# Changing an antibody Fv against an Smr domain

The target is an Smr domain-containing protein from a marine sediment metagenome: MEKLDLHSISHMDARNETIRFIEANWKSGGSELEIITGYSLPMQKIVIKVLDEYELEWQIGDYLAVNKGFIRVTLP

The starting antibody Fv is: VH: EVQLVESGGGLVQPGGSLRLSCAASGFTSDIDSMHWVRQSPGKGLEWVARILLRVGDTRYADSVKGRFTISADTSKNTAYLQMNSLRAEDTAIYYCSRRDWDGDELNDYWGQGTLVTVSS VL: DIQMTQSPILLSASVGDRVTITCRASQDVSNYVAWYQQRTNGSPRLLIYSASSLASGVPSRFSGSRSGTDFTLTISSLQPEDIADYYCQQSKNGYYTFGAGTKVEIK

Modelled complex:
Amino acid sequence: MEKLDLHSISHMDARNETIRFIEANWKSGGSELEIITGYSLPMQKIVIKVLDEYELEWQIGDYLAVNKGFIRVTLP
Amino acid sequence: EVQLVESGGGLVQPGGSLRLSCAASGFTSDIDSMHWVRQSPGKGLEWVARILLRVGDTRYADSVKGRFTISADTSKNTAYLQMNSLRAEDTAIYYCSRRDWDGDELNDYWGQGTLVTVSS
Amino acid sequence: DIQMTQSPILLSASVGDRVTITCRASQDVSNYVAWYQQRTNGSPRLLIYSASSLASGVPSRFSGSRSGTDFTLTISSLQPEDIADYYCQQSKNGYYTFGAGTKVEIK
Repeated sequence: MEKLDLHSISHMDARNETIRFIEANWKSGGSELEIITGYSLPMQKIVIKVLDEYELEWQIGDYLAVNKGFIRVTLP
Repeated sequence: EVQLVESGGGLVQPGGSLRLSCAASGFTSDIDSMHWVRQSPGKGLEWVARILLRVGDTRYADSVKGRFTISADTSKNTAYLQMNSLRAEDTAIYYCSRRDWDGDELNDYWGQGTLVTVSS
Repeated sequence: DIQMTQSPILLSASVGDRVTITCRASQDVSNYVAWYQQRTNGSPRLLIYSASSLASGVPSRFSGSRSGTDFTLTISSLQPEDIADYYCQQSKNGYYTFGAGTKVEIK
């Protein structure tokens, strides 16, 4: 599973880093990605906007929502 | 100013083919999808296909899958819909549409539509 | 295959009335519902995206809401220029389905 860590990335750069990550890993077959945002609501919103523009399924945190510091993404 | 202009509609017999074009101008967004949506007489809107421009990913409605192909030429800012094995139920006005973000707000753009008539 | 059941088919109201149009999704679609307006002889126009977010340039009298698989478009005070057909659309997983439409007219 490929992971992008945005912890030390500025909000200004986060959009482009997310775009590069998605495009670099774009492939058919339902692969999953993880984007580490920490608990920053503004960072999560930036990432979710990009995911919605690419029409990707996403979920904040794991199934039980115990760790909400990342977003799980499912590729088509 | 932002514009979408469809072309290529016309009259065709069942089993025939047409290629629609959607020329885009004035867009500055770097992440976009282009959609084809049609509207038959006496019916509402029906989504047909979309392409994600930056990755080339395509999706089709079940009603057209295998018969229609969406594509784009980003150097010409133009999307296409190749329609093969046309049927009477494909008769509709075909719109292209594109979404574009302006900061935190979403803009929506549609062309004027191009009429496709499939008649024997 | 996700169906969007839209109601009513025809809505007659007076200027200034609060009007409500509903769509029910046949399964969960999260918040991936949009609402479109289409005036006579016009192209569709996006009003609401993500169930409740107002699109750029859309008057604030338009609003959207979600309760489970039920989605609502509300016009708080109907204006003459709001005479149009209205469509909901789901877009979950990158596949799109429109509702059958609602014609709004002034009585």

The site spans helical residues Arg15, Ile19, Glu23, Trp26, Lys49 and Asp52 to Tyr54, and continues through Glu55 to Trp58. It mixes exposed hydrophobic side chains with many acidic ones.

Antibody residues are marked VH or VL and numbered sequentially along each chain; unmarked residues belong to the target. Each mutant is compared with the template, the best design so far. All structures and binding effects here are computed, not measured.

## VH leucine 52 to isoleucine, VH valine 55 to phenylalanine, VL asparagine 93 to lysine

Predicted affinity falls sharply. In the template, VH Leu52 and VH Val55 rest against Trp26, and VL Asn93 hydrogen-bonds to Glu57. The mutant cannot be placed reliably, so crowding at Trp26 is only a possibility.

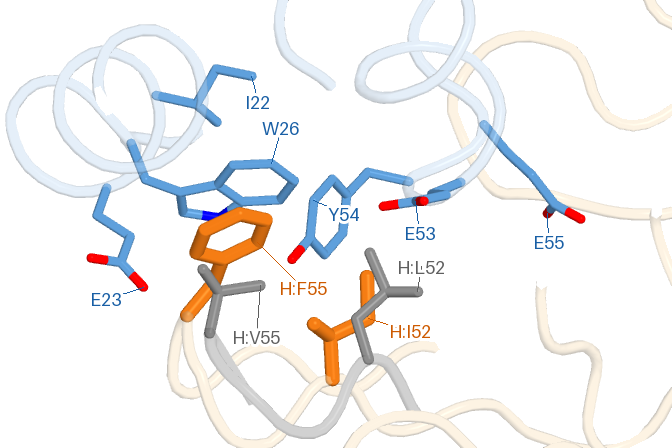
VH Ile52 and VH Phe55 near Trp26 and Tyr54, with old side chains gray, new ones orange and target residues blue. Each close-up shows one of several predicted models, with close polar atoms joined by dashes; the text follows the consensus of the predictions, so the two can differ.

## VH serine 33 to threonine, VL tyrosine 96 to lysine

This mutant is expected to be a stronger binder and becomes the template. VH Ser33 only grazed Glu55, whereas threonine packs against it and hydrogen-bonds to the Glu53 backbone. VL Lys96 replaces tyrosine's hydrogen bond and packing with a salt bridge to Glu55, while VH Arg50 loses its own. Either change could be responsible.

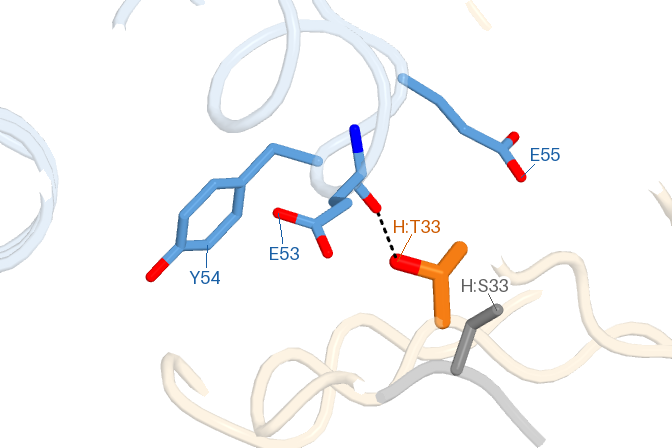
VH serine 33 to threonine, beside Glu53, Tyr54 and Glu55.

## VH serine 29 to threonine, VL tyrosine 32 to glutamate

Predicted affinity falls. VH position 29 loses its hydrogen bond to Glu53, and VL Glu32 scarcely reaches Glu57, against which the tyrosine lay. An added carboxylate probably suits this acidic stretch poorly.

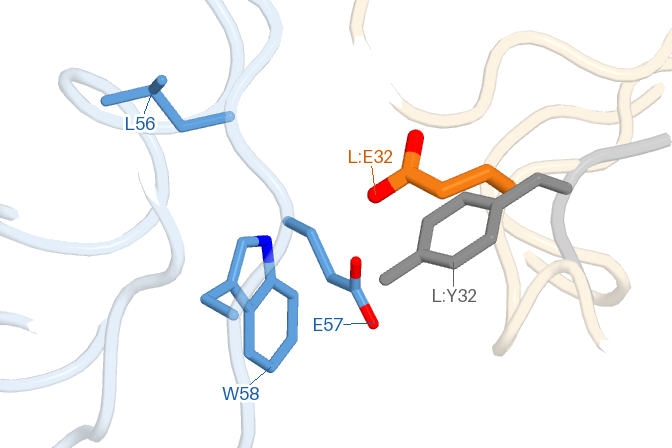
VL tyrosine 32 to glutamate, near Leu56, Glu57 and Trp58.

## VH arginine 59 to lysine, VH aspartate 104 to threonine

A weaker binder is expected. VH Lys59 keeps arginine's contact with Pro76, but VH position 104 trades a salt bridge with Lys45 for a backbone hydrogen bond to Lys49. VH Thr33 also loses its hold on Glu53 and Glu55.

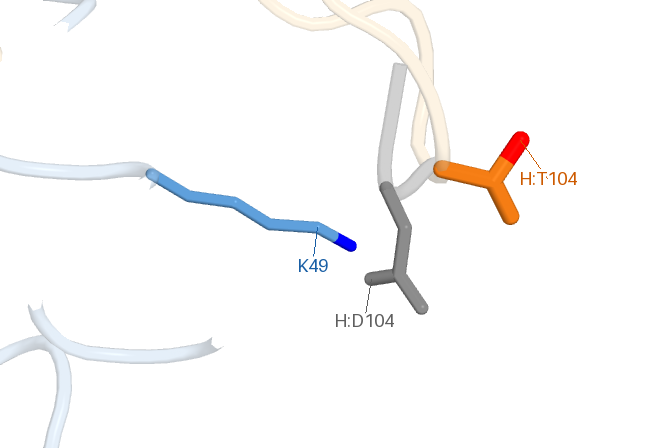
VH aspartate 104 to threonine, near Lys49.

## VH aspartate 100 to threonine, VL lysine 96 to tyrosine

Predicted affinity rises, and both changes enter the template. VH Asp100 sat close to the like-charged Glu53, so neutral threonine plausibly relieves repulsion despite making no lasting contact. The restored VL Tyr96 hydrogen-bonds to Glu55 and packs against it, and VH Arg50 regains its salt bridge there. The two contributions cannot be separated.

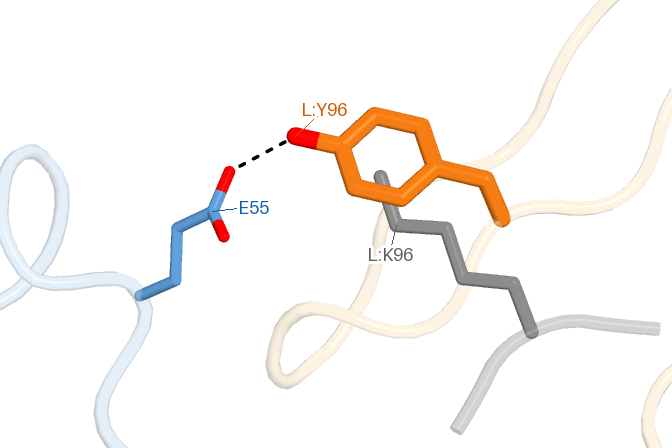
VL lysine 96 to tyrosine, beside Glu55.

## VH aspartate 102 to glutamate, VL lysine 92 to arginine

The mutant is expected to be a much weaker binder. Neither original residue touches the target steadily, nor does VH Glu102. VL Arg92 gains a salt bridge to Glu57, but VL Tyr32 lets go of Asp52 and VL Asn93 of Glu57. A new ion pair may cost its neighbors more than it adds.

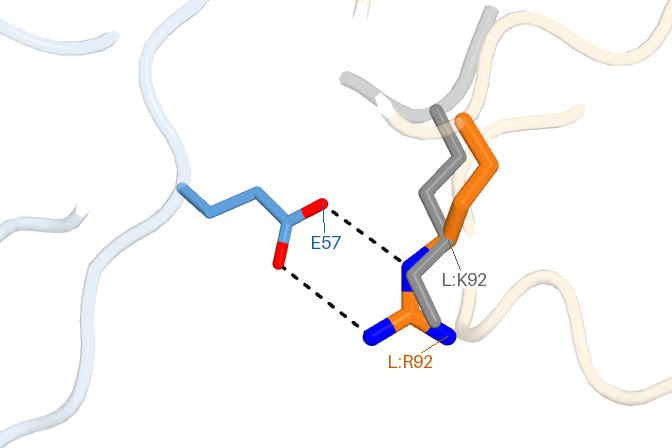
VL lysine 92 to arginine, beside Glu57.

## VH isoleucine 31 to asparagine, VH arginine 54 to asparagine, VL tyrosine 32 to arginine

Predicted affinity drops steeply. VH Asn31 hydrogen-bonds to Glu53 but gives up isoleucine's hydrophobic contact with Ile19, and VH Asn54 forfeits the salt bridge to Glu23. VL Arg32 swaps tyrosine's packing on Asp52 for a salt bridge, apparently too little compensation.

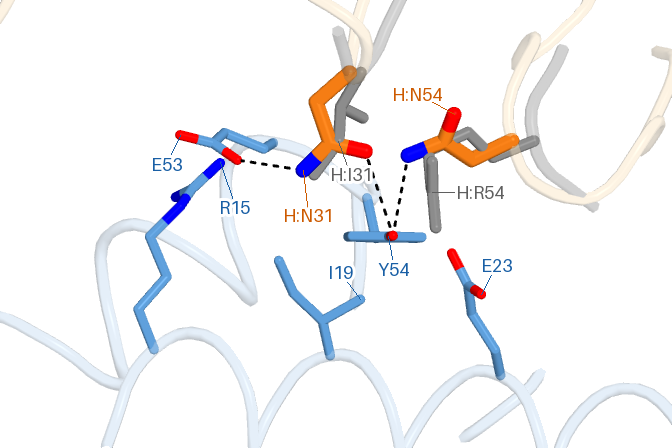
Asparagines at VH 31 and VH 54, with Ile19, Glu23, Glu53 and Tyr54.

## VH serine 29 to glycine, VL tyrosine 95 to phenylalanine

Here predicted affinity falls a long way. Neither position contacts the target steadily, before or after. Elsewhere, VH Arg50 loses its Glu55 salt bridge and VH Trp101 leaves Lys49, suggesting an indirect effect.

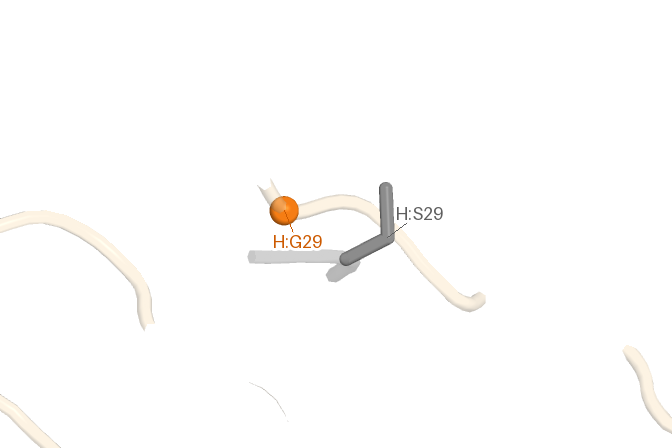
VH serine 29 to glycine, with no target residue nearby.

## VH aspartate 108 to phenylalanine, VL tyrosine 95 to phenylalanine

Predicted affinity is essentially unchanged, and the template stays. Both positions remain without steady target contacts. VH Arg99 now packs against Glu53 and Glu55 and hydrogen-bonds to the Glu53 backbone, with no evident net benefit.

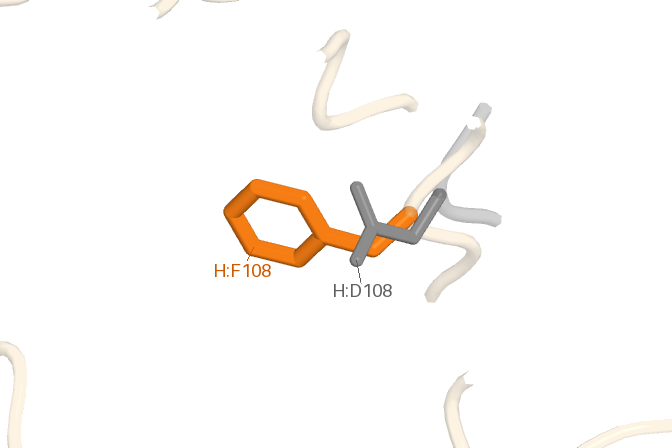
VH aspartate 108 to phenylalanine, with no target residue nearby.

## VH isoleucine 31 to leucine, VL tyrosine 32 to histidine, VL asparagine 93 to aspartate

A far weaker binder is expected. VH Leu31 keeps Tyr54 but misses Ile19 and Glu53, hinting that shape matters as well as hydrophobicity. VL His32 bonds to Glu57 instead of Asp52, and VL Asp93 puts negative charge beside Glu57, where asparagine packed.

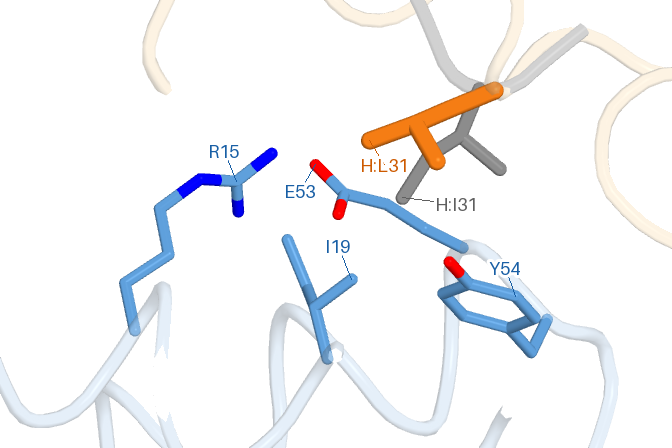
VH isoleucine 31 to leucine, near Ile19, Glu53 and Tyr54.

## VH valine 55 to serine, VL tyrosine 96 to histidine

Predicted affinity falls markedly. The small, polar VH Ser55 loses valine's packing against Glu23 and Trp26. VL His96 retains the hydrogen bond to Glu55 without tyrosine's packing. Reduced surface contact at both positions is a likely cause.

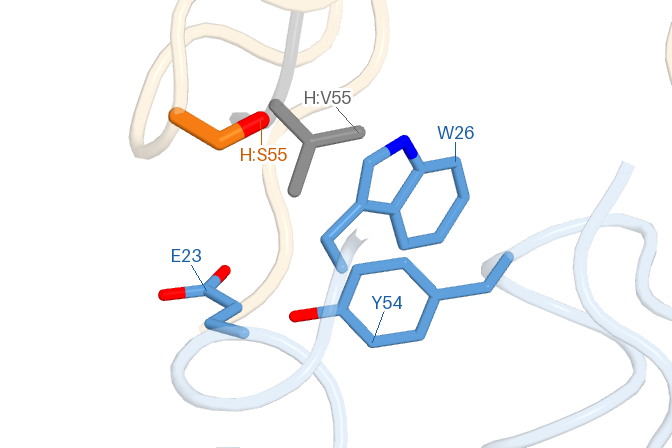
VH valine 55 to serine, near Glu23, Trp26 and Tyr54.

## VH isoleucine 31 to asparagine, VH arginine 54 to asparagine, VL asparagine 93 to aspartate

This combination is expected to be a much weaker binder. Its placement is too uncertain to assign contacts, but it removes the side chains that covered Ile19 and paired with Glu23, and adds an acid where the template meets Glu57.

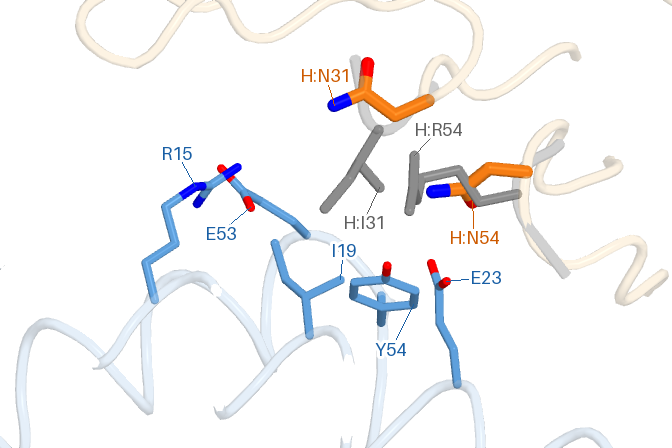
Asparagines at VH 31 and VH 54, shown against Ile19, Glu23, Glu53 and Tyr54.

## VL tyrosine 32 to proline, VL asparagine 93 to threonine

Predicted affinity declines. VL Pro32 has neither the reach nor the hydroxyl that let tyrosine engage Asp52, and makes no steady contact. VL Thr93 only brushes Glu57, where asparagine packed.

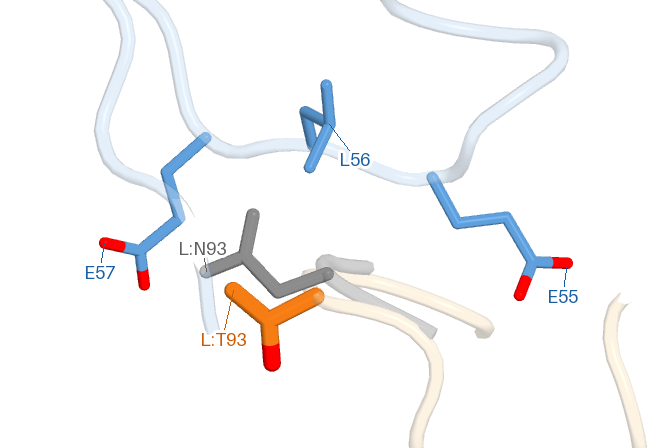
VL asparagine 93 to threonine, near Glu55, Leu56 and Glu57.

## VH isoleucine 31 to aspartate, VH threonine 33 to serine

Predicted affinity falls heavily, and no reliable binding geometry emerges. VH Thr33 only skims Glu55 in the template, so the likelier cause is VH Asp31, which would put a charge against Ile19 and beside Glu53.

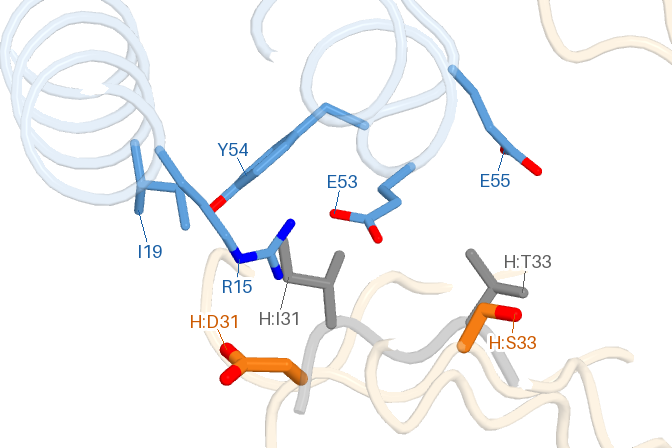
VH Asp31 and VH Ser33, shown against Ile19, Glu53, Tyr54 and Glu55.

## VH serine 29 to glycine, VH aspartate 108 to phenylalanine, VL tyrosine 95 to phenylalanine

The mutant is expected to be a stronger binder and becomes the template. None of these positions contacts the target steadily, yet VH Arg99 engages Glu53 and now forms a salt bridge with Glu55. These arginine contacts with the acidic patch appear in both mutants carrying VH Phe108, so removing the aspartate may free VH Arg99. Neither earlier pair helped, and the contacts do not fully explain why the trio does.

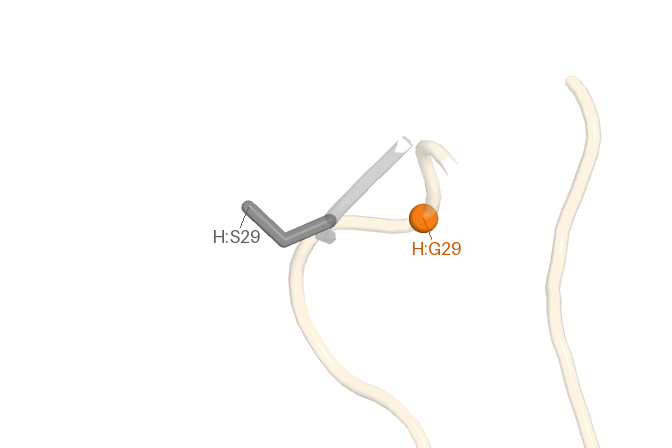
VH serine 29 to glycine, with no target residue close enough to draw.

## VH isoleucine 31 to valine, VH leucine 52 to arginine, VH aspartate 57 to proline

Predicted affinity falls greatly. The shorter VH Val31 misses Ile19. VH Arg52 hydrogen-bonds to the Tyr54 backbone but abandons leucine's contact with Trp26, although VH Pro57 still rests on that ring as aspartate did. VH Arg50 also loses its Glu55 salt bridge.

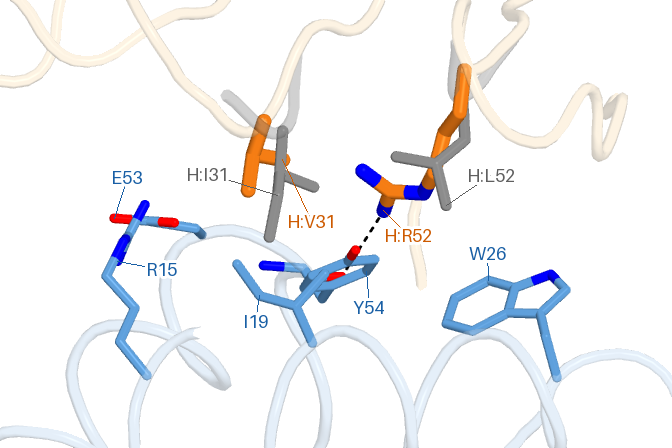
VH Arg52 and VH Val31, with Ile19, Trp26, Glu53 and Tyr54.

## What the target wants from a binder

The best design carries VH Gly29, Thr33, Thr100 and Phe108 with VL Phe95. It is expected to be a much stronger binder than the starting Fv, and its interface is modelled with confidence.

Its sequence is: VH: EVQLVESGGGLVQPGGSLRLSCAASGFTGDIDTMHWVRQSPGKGLEWVARILLRVGDTRYADSVKGRFTISADTSKNTAYLQMNSLRAEDTAIYYCSRRTWDGDELNFYWGQGTLVTVSS VL: DIQMTQSPILLSASVGDRVTITCRASQDVSNYVAWYQQRTNGSPRLLIYSASSLASGVPSRFSGSRSGTDFTLTISSLQPEDIADYYCQQSKNGFYTFGAGTKVEIK

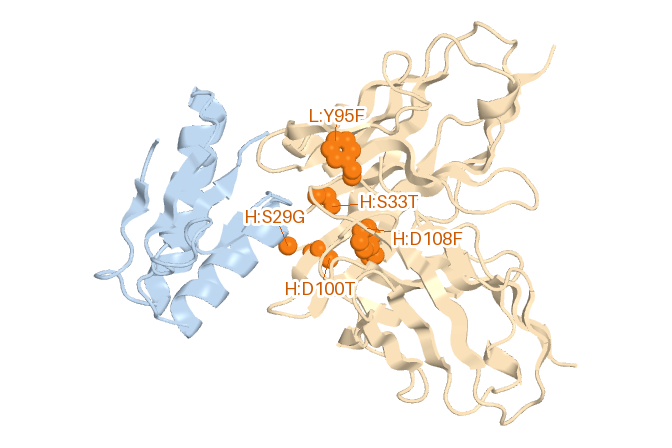
The final complex, with the target pale blue, the Fv pale orange and changed side chains as orange spheres.

The predictions favor branched hydrophobic side chains over the helical surface: VH Ile31 on Ile19 and Tyr54, and VH Leu52 and VH Val55 on Trp26. They also favor complementary charges, with VH Asp30 facing Arg15, VH Arg54 facing Glu23, and VH Arg50 and VH Arg99 converging on Glu55. Aromatics complete the interface, as VH Trp101 lies against Lys49 and Glu53, while VL Tyr32 and VL Tyr96 combine packing with hydrogen bonds to Asp52 and Glu55. Neutral VL Asn93 sits against Glu57.

Because changes come in groups, single-position preferences remain inferences. The predictions argue against placing acids beside Glu53 or Glu57, reshaping the hydrophobic contacts, or gaining a salt bridge at the expense of existing packing.